# Mutating a minibinder against the nucleoside-triphosphatase THEP1

Target, THEP1 from Methanopyrus kandleri: MPHNVVLTGRPGIGKTTVCLKVRNVLEEEGYTVGGIYCPEIREGGRRIGFEIVDLTEGDRYLLAREGASGPRVGRYGVFVDNLERAAESIERAVKRTDVVIVDEVGPMELKSNAFVDAVRRAADAHTPAIFVVHERSRHPVVVDLREERPDVVRFRVTLSNRDELSDRILEHVLEWLEER

Starting binder, 73 residues: MTLKEALKKFSDEAYDRFMDKVDKDIKDPEKLDTFYFVLANGDDEDEFEELWENISEDTYKEFIKEYKKVIKR

Modelled complex:
Amino acid sequence: MPHNVVLTGRPGIGKTTVCLKVRNVLEEEGYTVGGIYCPEIREGGRRIGFEIVDLTEGDRYLLAREGASGPRVGRYGVFVDNLERAAESIERAVKRTDVVIVDEVGPMELKSNAFVDAVRRAADAHTPAIFVVHERSRHPVVVDLREERPDVVRFRVTLSNRDELSDRILEHVLEWLEER
Amino acid sequence: MTLKEALKKFSDEAYDRFMDKVDKDIKDPEKLDTFYFVLANGDDEDEFEELWENISEDTYKEFIKEYKKVIKR
């Protein structure tokens, strides 16, 4: 039986919105939701970086910032130590919450081996998990989630399905939660 | 209309055709990840121009063909 949902889709198509809608319904049903998501940071209408938000604790800290030191993706330097903190958030959520969301497993997040290991462990665990993964990355953990694992239900978020997709995801996740 | 705005208006089919060609042109996984990231998130025309140096002329022409369709609307 699958216990993971994997979402792909073009940048800006609404993958995070789908995840947060699913989270809201799960919380209304009395379930706890943990993990992380990674919104952008803007200053004067200009994107200057990205942050990590812990879905359980609400903590916010930097993922990447333009001009920062560390491994780069485009003009942004990645805060690898903060990705280790994010990995810990994911691992705690696997043990302590009903559903885990990881949004996104993408180029910046993949700079951290600790983050990659946490994603693999979350996928291997029995706790229902929702991963947003980079649509084109060749990283082995992404290829496994996007294309190879048998324990995954996969959706590509598109303009035509994005308004209905949260309901389809919830059908799977609620079924998995009821069978625990 | 900016390049980023035009790109958002590509049909899924047109976007996927372009990105399939990019995948064939760029063998280095880090360069590919950077390409995709800058294409999705870039704010600076200089960023986009350096981006185009990493793909073939045929792939760039595919982008321009679709771009021209979008700006006519």

The target site consists mostly of loops and is rich in positive charge, including Arg10, Arg47, Arg75, Arg136 and Arg138. Target Phe50, Val73, Tyr76 and Met108 form a hydrophobic patch, against which the helical binder lays its Phe37.

All structures and binding outcomes here are computed predictions, with no laboratory measurements behind them. Each variant is compared with the parent sequence, meaning the best design so far.

## Asparagine 41 to aspartate

Binder Asn41, in helix 3, rests against target Arg47 and shares a backbone hydrogen bond with it. What does a negative charge do here?

Result: Predicted affinity decreases, and the parent sequence stays. Asp41 keeps those contacts and adds a salt bridge to target Arg47, while contacts elsewhere shift. These changes do not readily explain the loss.

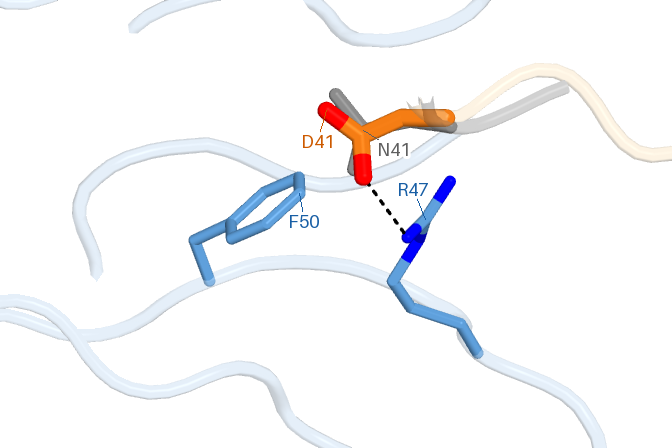
Asparagine 41 (gray) to aspartate (orange), with target Arg47 and Phe50 (blue). Only one of the repeated predictions is pictured each time, with dashes for its possible hydrogen bonds; the discussion ignores those that don't recur across predictions.

## Aspartate 16 to glutamine, aspartate 23 to tyrosine, aspartate 33 to threonine

In binder helix 2, Asp16 forms salt bridges with target Arg136 and Arg156, and Asp23 with target Arg136. Binder Asp33, in helix 3, touches target Pro107. What follows when all three become neutral?

Result: The variant is predicted to bind worse and is dropped. It has no reliably modelled position on the target. Lost charge pairing is a plausible cause, though no single mutation can be blamed.

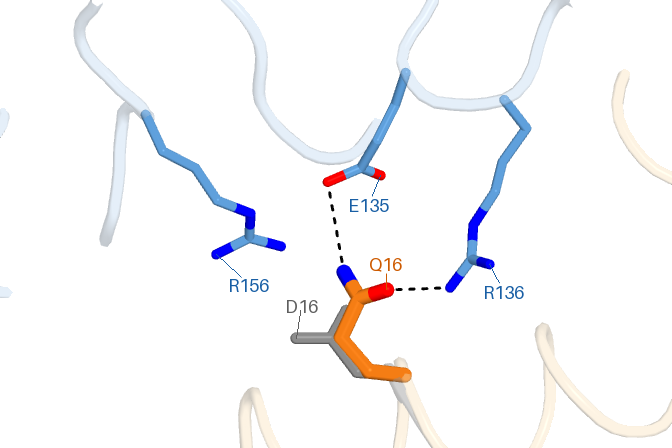
Aspartate 16 to glutamine, with target Glu135, Arg136 and Arg156.

## Leucine 7 to aspartate, methionine 19 to aspartate, glutamate 30 to lysine

Binder Leu7, in helix 1, has a backbone hydrogen bond with target Arg10. Binder Met19 lies against target Arg136, and binder Glu30 pairs with target Lys111. How do the new charges fare?

Result: The modelled interaction gets much weaker, so the mutations are discarded. The bound arrangement is uncertain, but Lys30 may repel target Lys111, and aspartates replacing hydrophobic residues may destabilize the binder's helices.

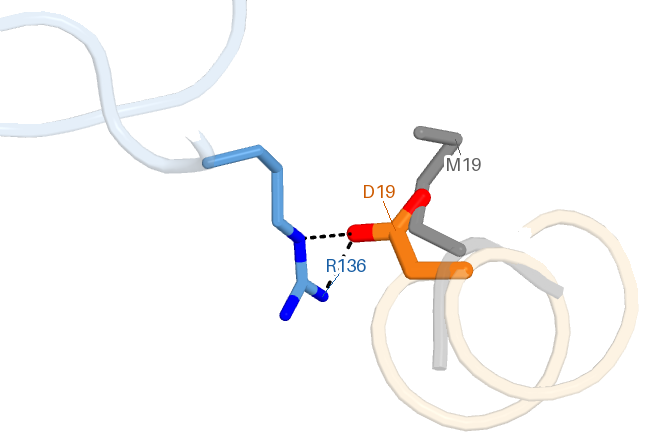
Methionine 19 to aspartate, with target Arg136.

## Aspartate 12 to tyrosine, tyrosine 15 to aspartate, isoleucine 26 to tyrosine

Binder helix 2 holds target Arg10 through an Asp12 salt bridge and Tyr15 packing. Binder loop residue Ile26 has a backbone hydrogen bond with target Arg138. What if acid and ring trade places while the loop gains a tyrosine?

Result: Predicted affinity decreases sharply, and the parent sequence stands. The new contacts cannot be assigned reliably. Target Arg10 may need the original placement of acid and ring, although Tyr26 could also contribute.

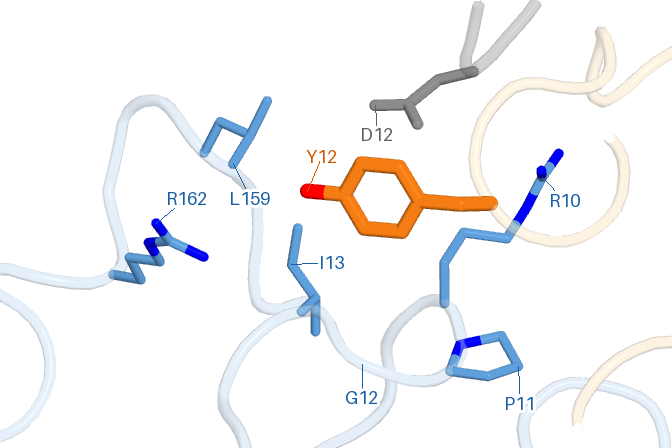
Aspartate 12 to tyrosine, with the old binder overlaid on the new pose, near target Arg10, Pro11, Leu159 and Arg162.

## Phenylalanine 37 to tyrosine, asparagine 41 to aspartate, glutamate 47 to leucine

Binder Phe37 covers the hydrophobic patch, and binder Asn41 meets target Arg47. Binder Glu47, in helix 4, pairs with target Arg75. What is the combined effect of replacing them?

Result: The combination is predicted to be harmless, with binding about unchanged, and is not adopted. Tyr37 still covers the patch, while Leu47 loses hold of the target. Asp41 pairs with target Arg47 and reaches target Phe50, but sits near the like charge of target Glu40. Gains and losses may cancel.

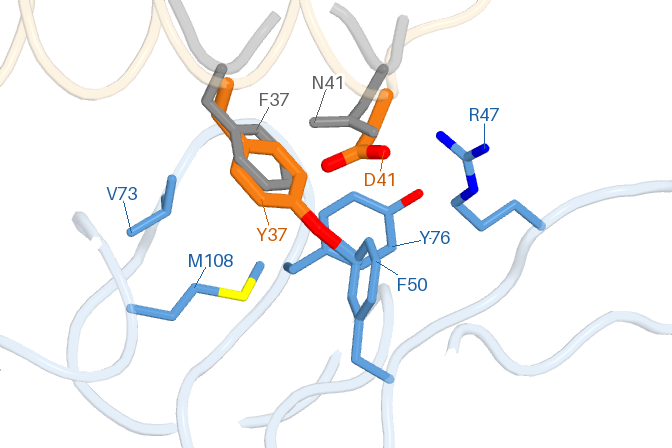
Phenylalanine 37 to tyrosine and asparagine 41 to aspartate, with target Arg47, Phe50, Val73, Tyr76 and Met108.

## Asparagine 41 to tyrosine

Binder Asn41 offers target Arg47 a small amide side chain. How does an aromatic ring compare?

Result: The mutation is predicted to boost binding slightly, and Tyr41 enters the parent sequence. It preserves the contacts with target Arg47 and also leans on target Phe50, probably extending the binder's coverage of the hydrophobic patch.

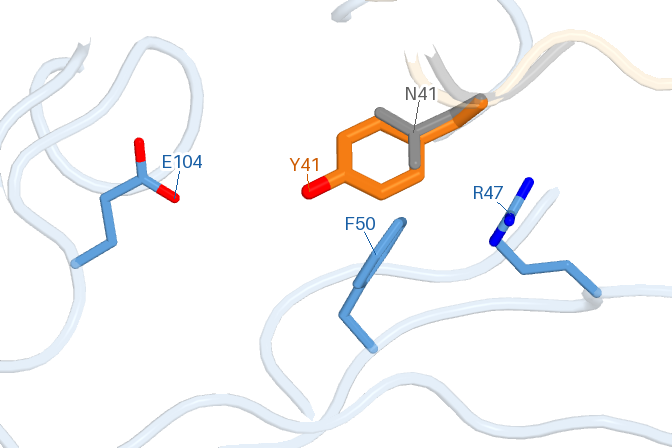
Asparagine 41 to tyrosine, with target Arg47, Phe50 and Glu104.

## Aspartate 16 to glutamine, aspartate 20 to glutamine, threonine 34 to leucine

Binder Asp16 and Asp20 both pair with target Arg136, while binder Thr34 only grazes target Gly74. What do two amides and a leucine do?

Result: The variant is predicted to bind worse and is set aside. Its placement is unresolved. Glutamine cannot form salt bridges, which may loosen the hold on target Arg136, but the effect of Leu34 cannot be separated out.

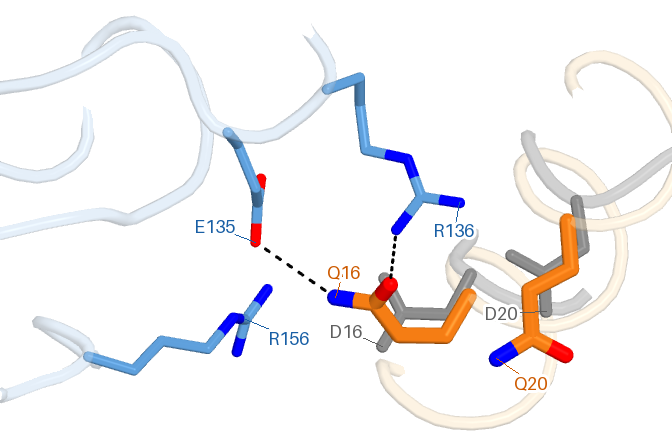
Aspartates 16 and 20 to glutamine, with target Glu135, Arg136 and Arg156.

## Leucine 7 to isoleucine, methionine 19 to alanine, aspartate 43 to glutamate

Binder Leu7 and Met19 contact target Arg10 and Arg136, respectively. Binder loop residue Asp43 pairs with target Arg47 and Arg75. What happens when shapes change but charges do not?

Result: Predicted affinity increases, and all three mutations are carried forward. Ile7 and Ala19 keep their predecessors' contacts, Glu43 additionally reaches target Arg42, and binder Asp33 gains a hydrogen bond to target Ser137. The longer acid or the compact alanine may help, but the credit belongs to the set.

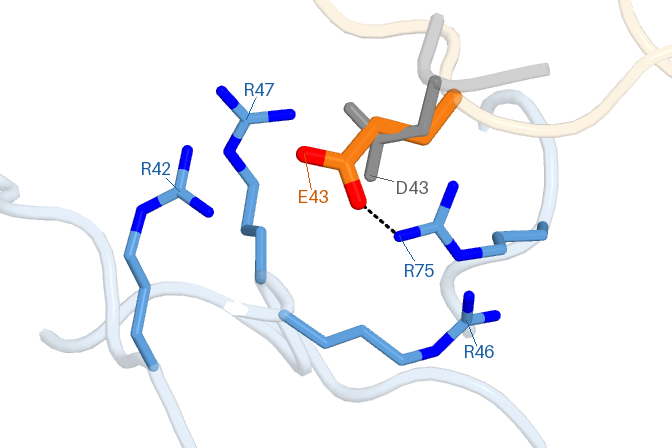
Aspartate 43 to glutamate, with target Arg42, Arg46, Arg47 and Arg75.

## Lysine 8 to leucine, lysine 27 to tyrosine, tyrosine 41 to glutamine

Binder Lys8 brushes target Arg10 and Gly12, and binder Lys27 has a backbone hydrogen bond with target Arg138. Binder Tyr41 lies against target Arg47 and Phe50. How does replacing this trio affect the interface?

Result: The change is predicted to be very harmful and is not kept. No dependable bound structure emerges. Losing the ring beside target Phe50 may contribute, as may either lysine mutation.

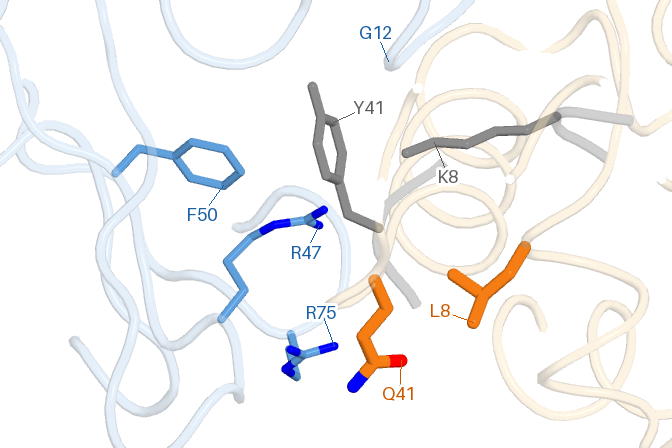
Tyrosine 41 to glutamine and lysine 8 to leucine, with target Gly12, Arg47, Phe50 and Arg75.

## Tyrosine 15 to asparagine, isoleucine 26 to aspartate, aspartate 44 to tyrosine

Binder Tyr15 rests on target Arg10. In the binder's loops, Ile26 meets target Arg138 and Asp44 pairs with target Arg46. What comes of altering these separate regions together?

Result: The modelled interaction gets far weaker, leaving the parent sequence in place. With the docking uncertain, lost packing on target Arg10, a lost salt bridge and a disturbed binder loop all remain possible causes.

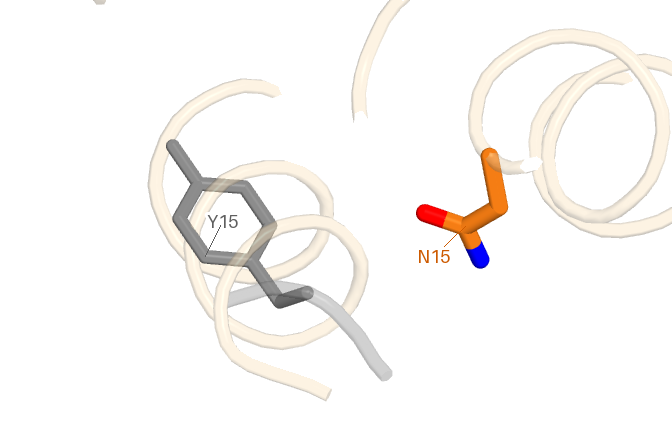
Tyrosine 15 to asparagine, with the old binder overlaid on the new pose and no target residues drawn.

## Aspartate 12 to tyrosine, tyrosine 15 to glycine, aspartate 16 to glutamine

Binder Asp12 and Tyr15 engage target Arg10, while binder Asp16 bridges target Arg136 and Arg156. How does this stretch of helix 2 respond to new side chains?

Result: The mutations are predicted to diminish binding greatly and are discarded. The complex cannot be modelled with confidence. Removing acids and the original ring probably weakens the arginine contacts, and flexible glycine may loosen the helix.

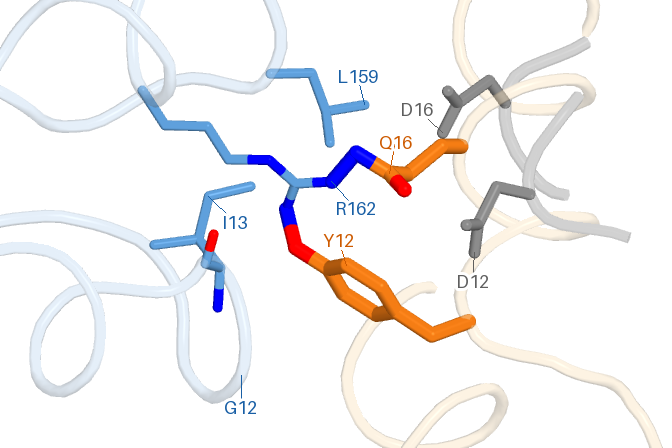
Aspartate 12 to tyrosine and aspartate 16 to glutamine, with the old binder overlaid on the new pose, near target Gly12, Ile13, Leu159 and Arg162.

## Tyrosine 41 to aspartate

Binder Tyr41 touches target Arg47 and Phe50. How does an acid compare in the current parent sequence?

Result: The variant is predicted to bind much worse, so Tyr41 stays. Asp41 gains a salt bridge to target Arg47 but loses target Phe50. Binder Ala19, Asp33 and Tyr36 also lose contacts. Packing appears to matter more than charge pairing at this position.

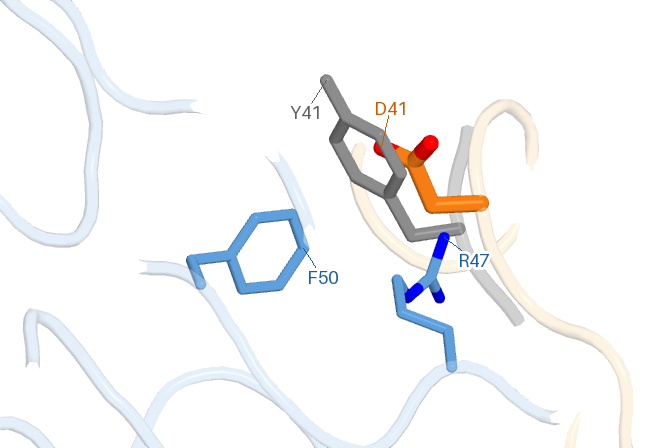
Tyrosine 41 to aspartate, with target Arg47 and Phe50.

## Glutamate 43 to aspartate, glutamate 47 to leucine, isoleucine 71 to phenylalanine

Binder Glu43 pairs with target Arg42, Arg47 and Arg75, and binder Glu47 with target Arg75. Binder Ile71, in helix 5, has no lasting target contact. What do a shorter acid and two hydrophobic replacements bring?

Result: Predicted affinity decreases, and the variant is dropped. Asp43 only skims target Arg75, while Leu47 and Phe71 make no persistent target contact. Binder Asp46 picks up target Arg75, apparently without making up for the lost salt bridges.

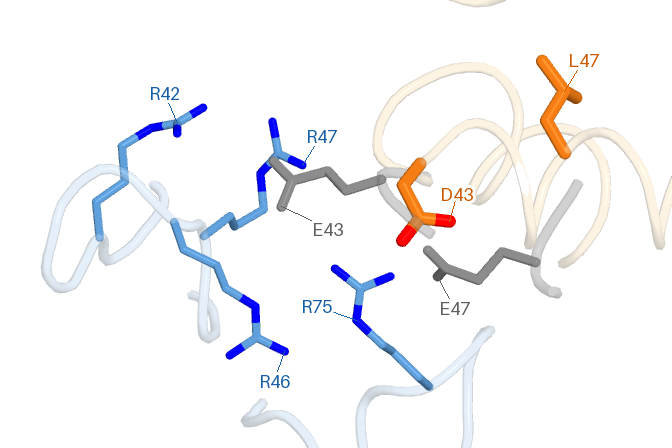
Glutamate 43 to aspartate and glutamate 47 to leucine, with target Arg42, Arg46, Arg47 and Arg75.

## Threonine 34 to glutamine

Binder Thr34, in helix 3, makes glancing contact with target Gly74. What does a longer, neutral polar side chain do?

Result: The modelled interaction gets much stronger, and Gln34 joins the parent sequence. It hydrogen-bonds to the backbone of target Arg72 and Gly74 and lies against target Val73. Binder Phe37 now touches target Gly74 too. Glutamine's amide can both donate and accept hydrogen bonds, and it seems to have the reach this loop requires.

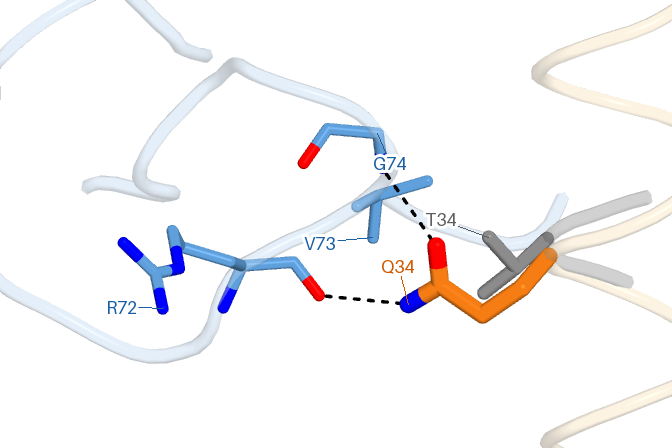
Threonine 34 to glutamine, with target Arg72, Val73 and Gly74.

## Glutamine 34 to arginine

Binder Gln34 bonds to the backbone of target Arg72 and Gly74. How does a still longer, positive side chain fare?

Result: The mutation is predicted to diminish binding, and Gln34 is retained. Arg34 merely grazes target Gly74, losing the hydrogen bonds and the contact with target Val73. Arginine's side chain donates hydrogen bonds but cannot accept them, and its charge may suit this arginine-bearing loop poorly.

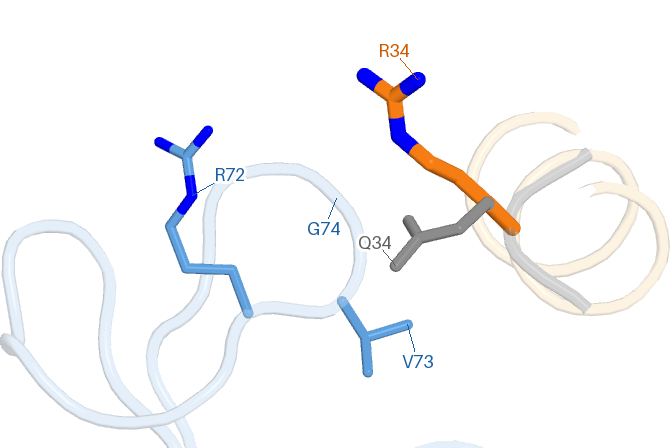
Glutamine 34 to arginine, with target Arg72, Val73 and Gly74.

## Isoleucine 7 to tyrosine

Binder Ile7 shares a backbone hydrogen bond with target Arg10. What happens with a hydroxyl-bearing ring in helix 1?

Result: Predicted affinity decreases steeply, so Ile7 remains. Tyr7 keeps that bond and adds another to the backbone of target Pro11, while binder Asp33 loses its bond to target Ser137. The local contacts do not explain the drop, though the bulky ring might shift how the binder sits.

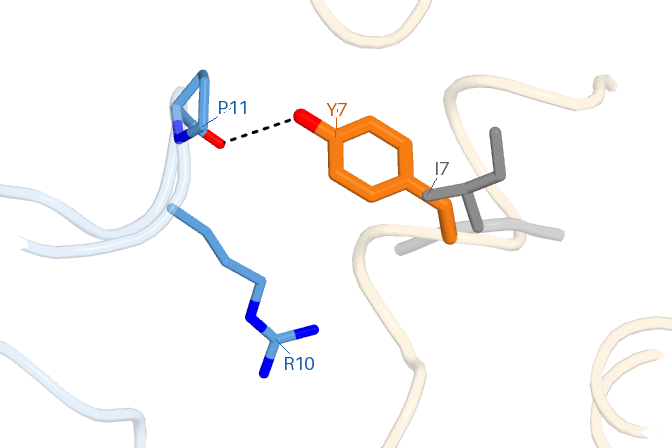
Isoleucine 7 to tyrosine, with target Arg10 and Pro11.

## Alanine 19 to tyrosine

Binder Ala19, in helix 2, sits against target Arg136. What does a much larger side chain do there?

Result: The mutation is predicted to be strongly harmful, and Ala19 is kept. Tyr19 still touches target Arg136, but binder Asp33 loses its bond to target Ser137 and binder Tyr41 leaves target Phe50. The extra bulk may nudge helix 3 out of position.

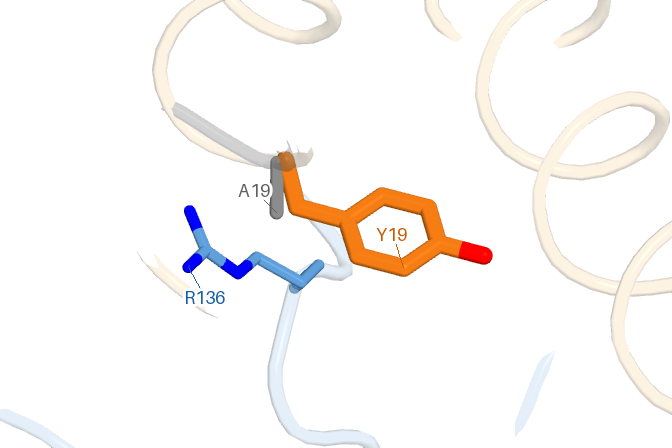
Alanine 19 to tyrosine, with target Arg136.

## What this target wants from a binder

The best design carries Ile7, Ala19, Gln34, Tyr41 and Glu43, and is predicted to bind far better than the starting binder.

Final sequence: MTLKEAIKKFSDEAYDRFADKVDKDIKDPEKLDQFYFVLAYGEDEDEFEELWENISEDTYKEFIKEYKKVIKR

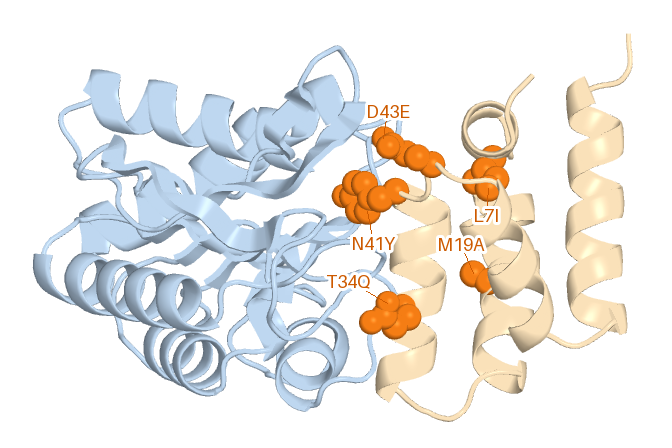
The final complex, with the target pale blue, the binder pale orange and the side chains that differ from the start as orange spheres.

The predictions favor a binder whose helix 3 follows the target's loops and hydrophobic patch. The clearest gain comes from binder Gln34, a neutral amide reaching the backbone of target Arg72 and Gly74. Binder Phe37 and Tyr41 supply aromatic packing, and the bond from binder Asp33 to target Ser137 disappears in several variants with lower predicted affinity.

Around this center, the predictions favor acids facing arginines: binder Asp12, beside the Tyr15 ring, for target Arg10; binder Asp16, Asp20 and Asp23 for target Arg136; and binder Glu43 and Glu47 for target Arg47 and Arg75. These positions change only in combinations, so their individual importance is less certain.

The modelled interface does best with an aliphatic residue at binder position 7 and a small one at 19. The predictions argue against tyrosine at either, arginine at 34, and aspartate alone at 41, even though it adds a salt bridge.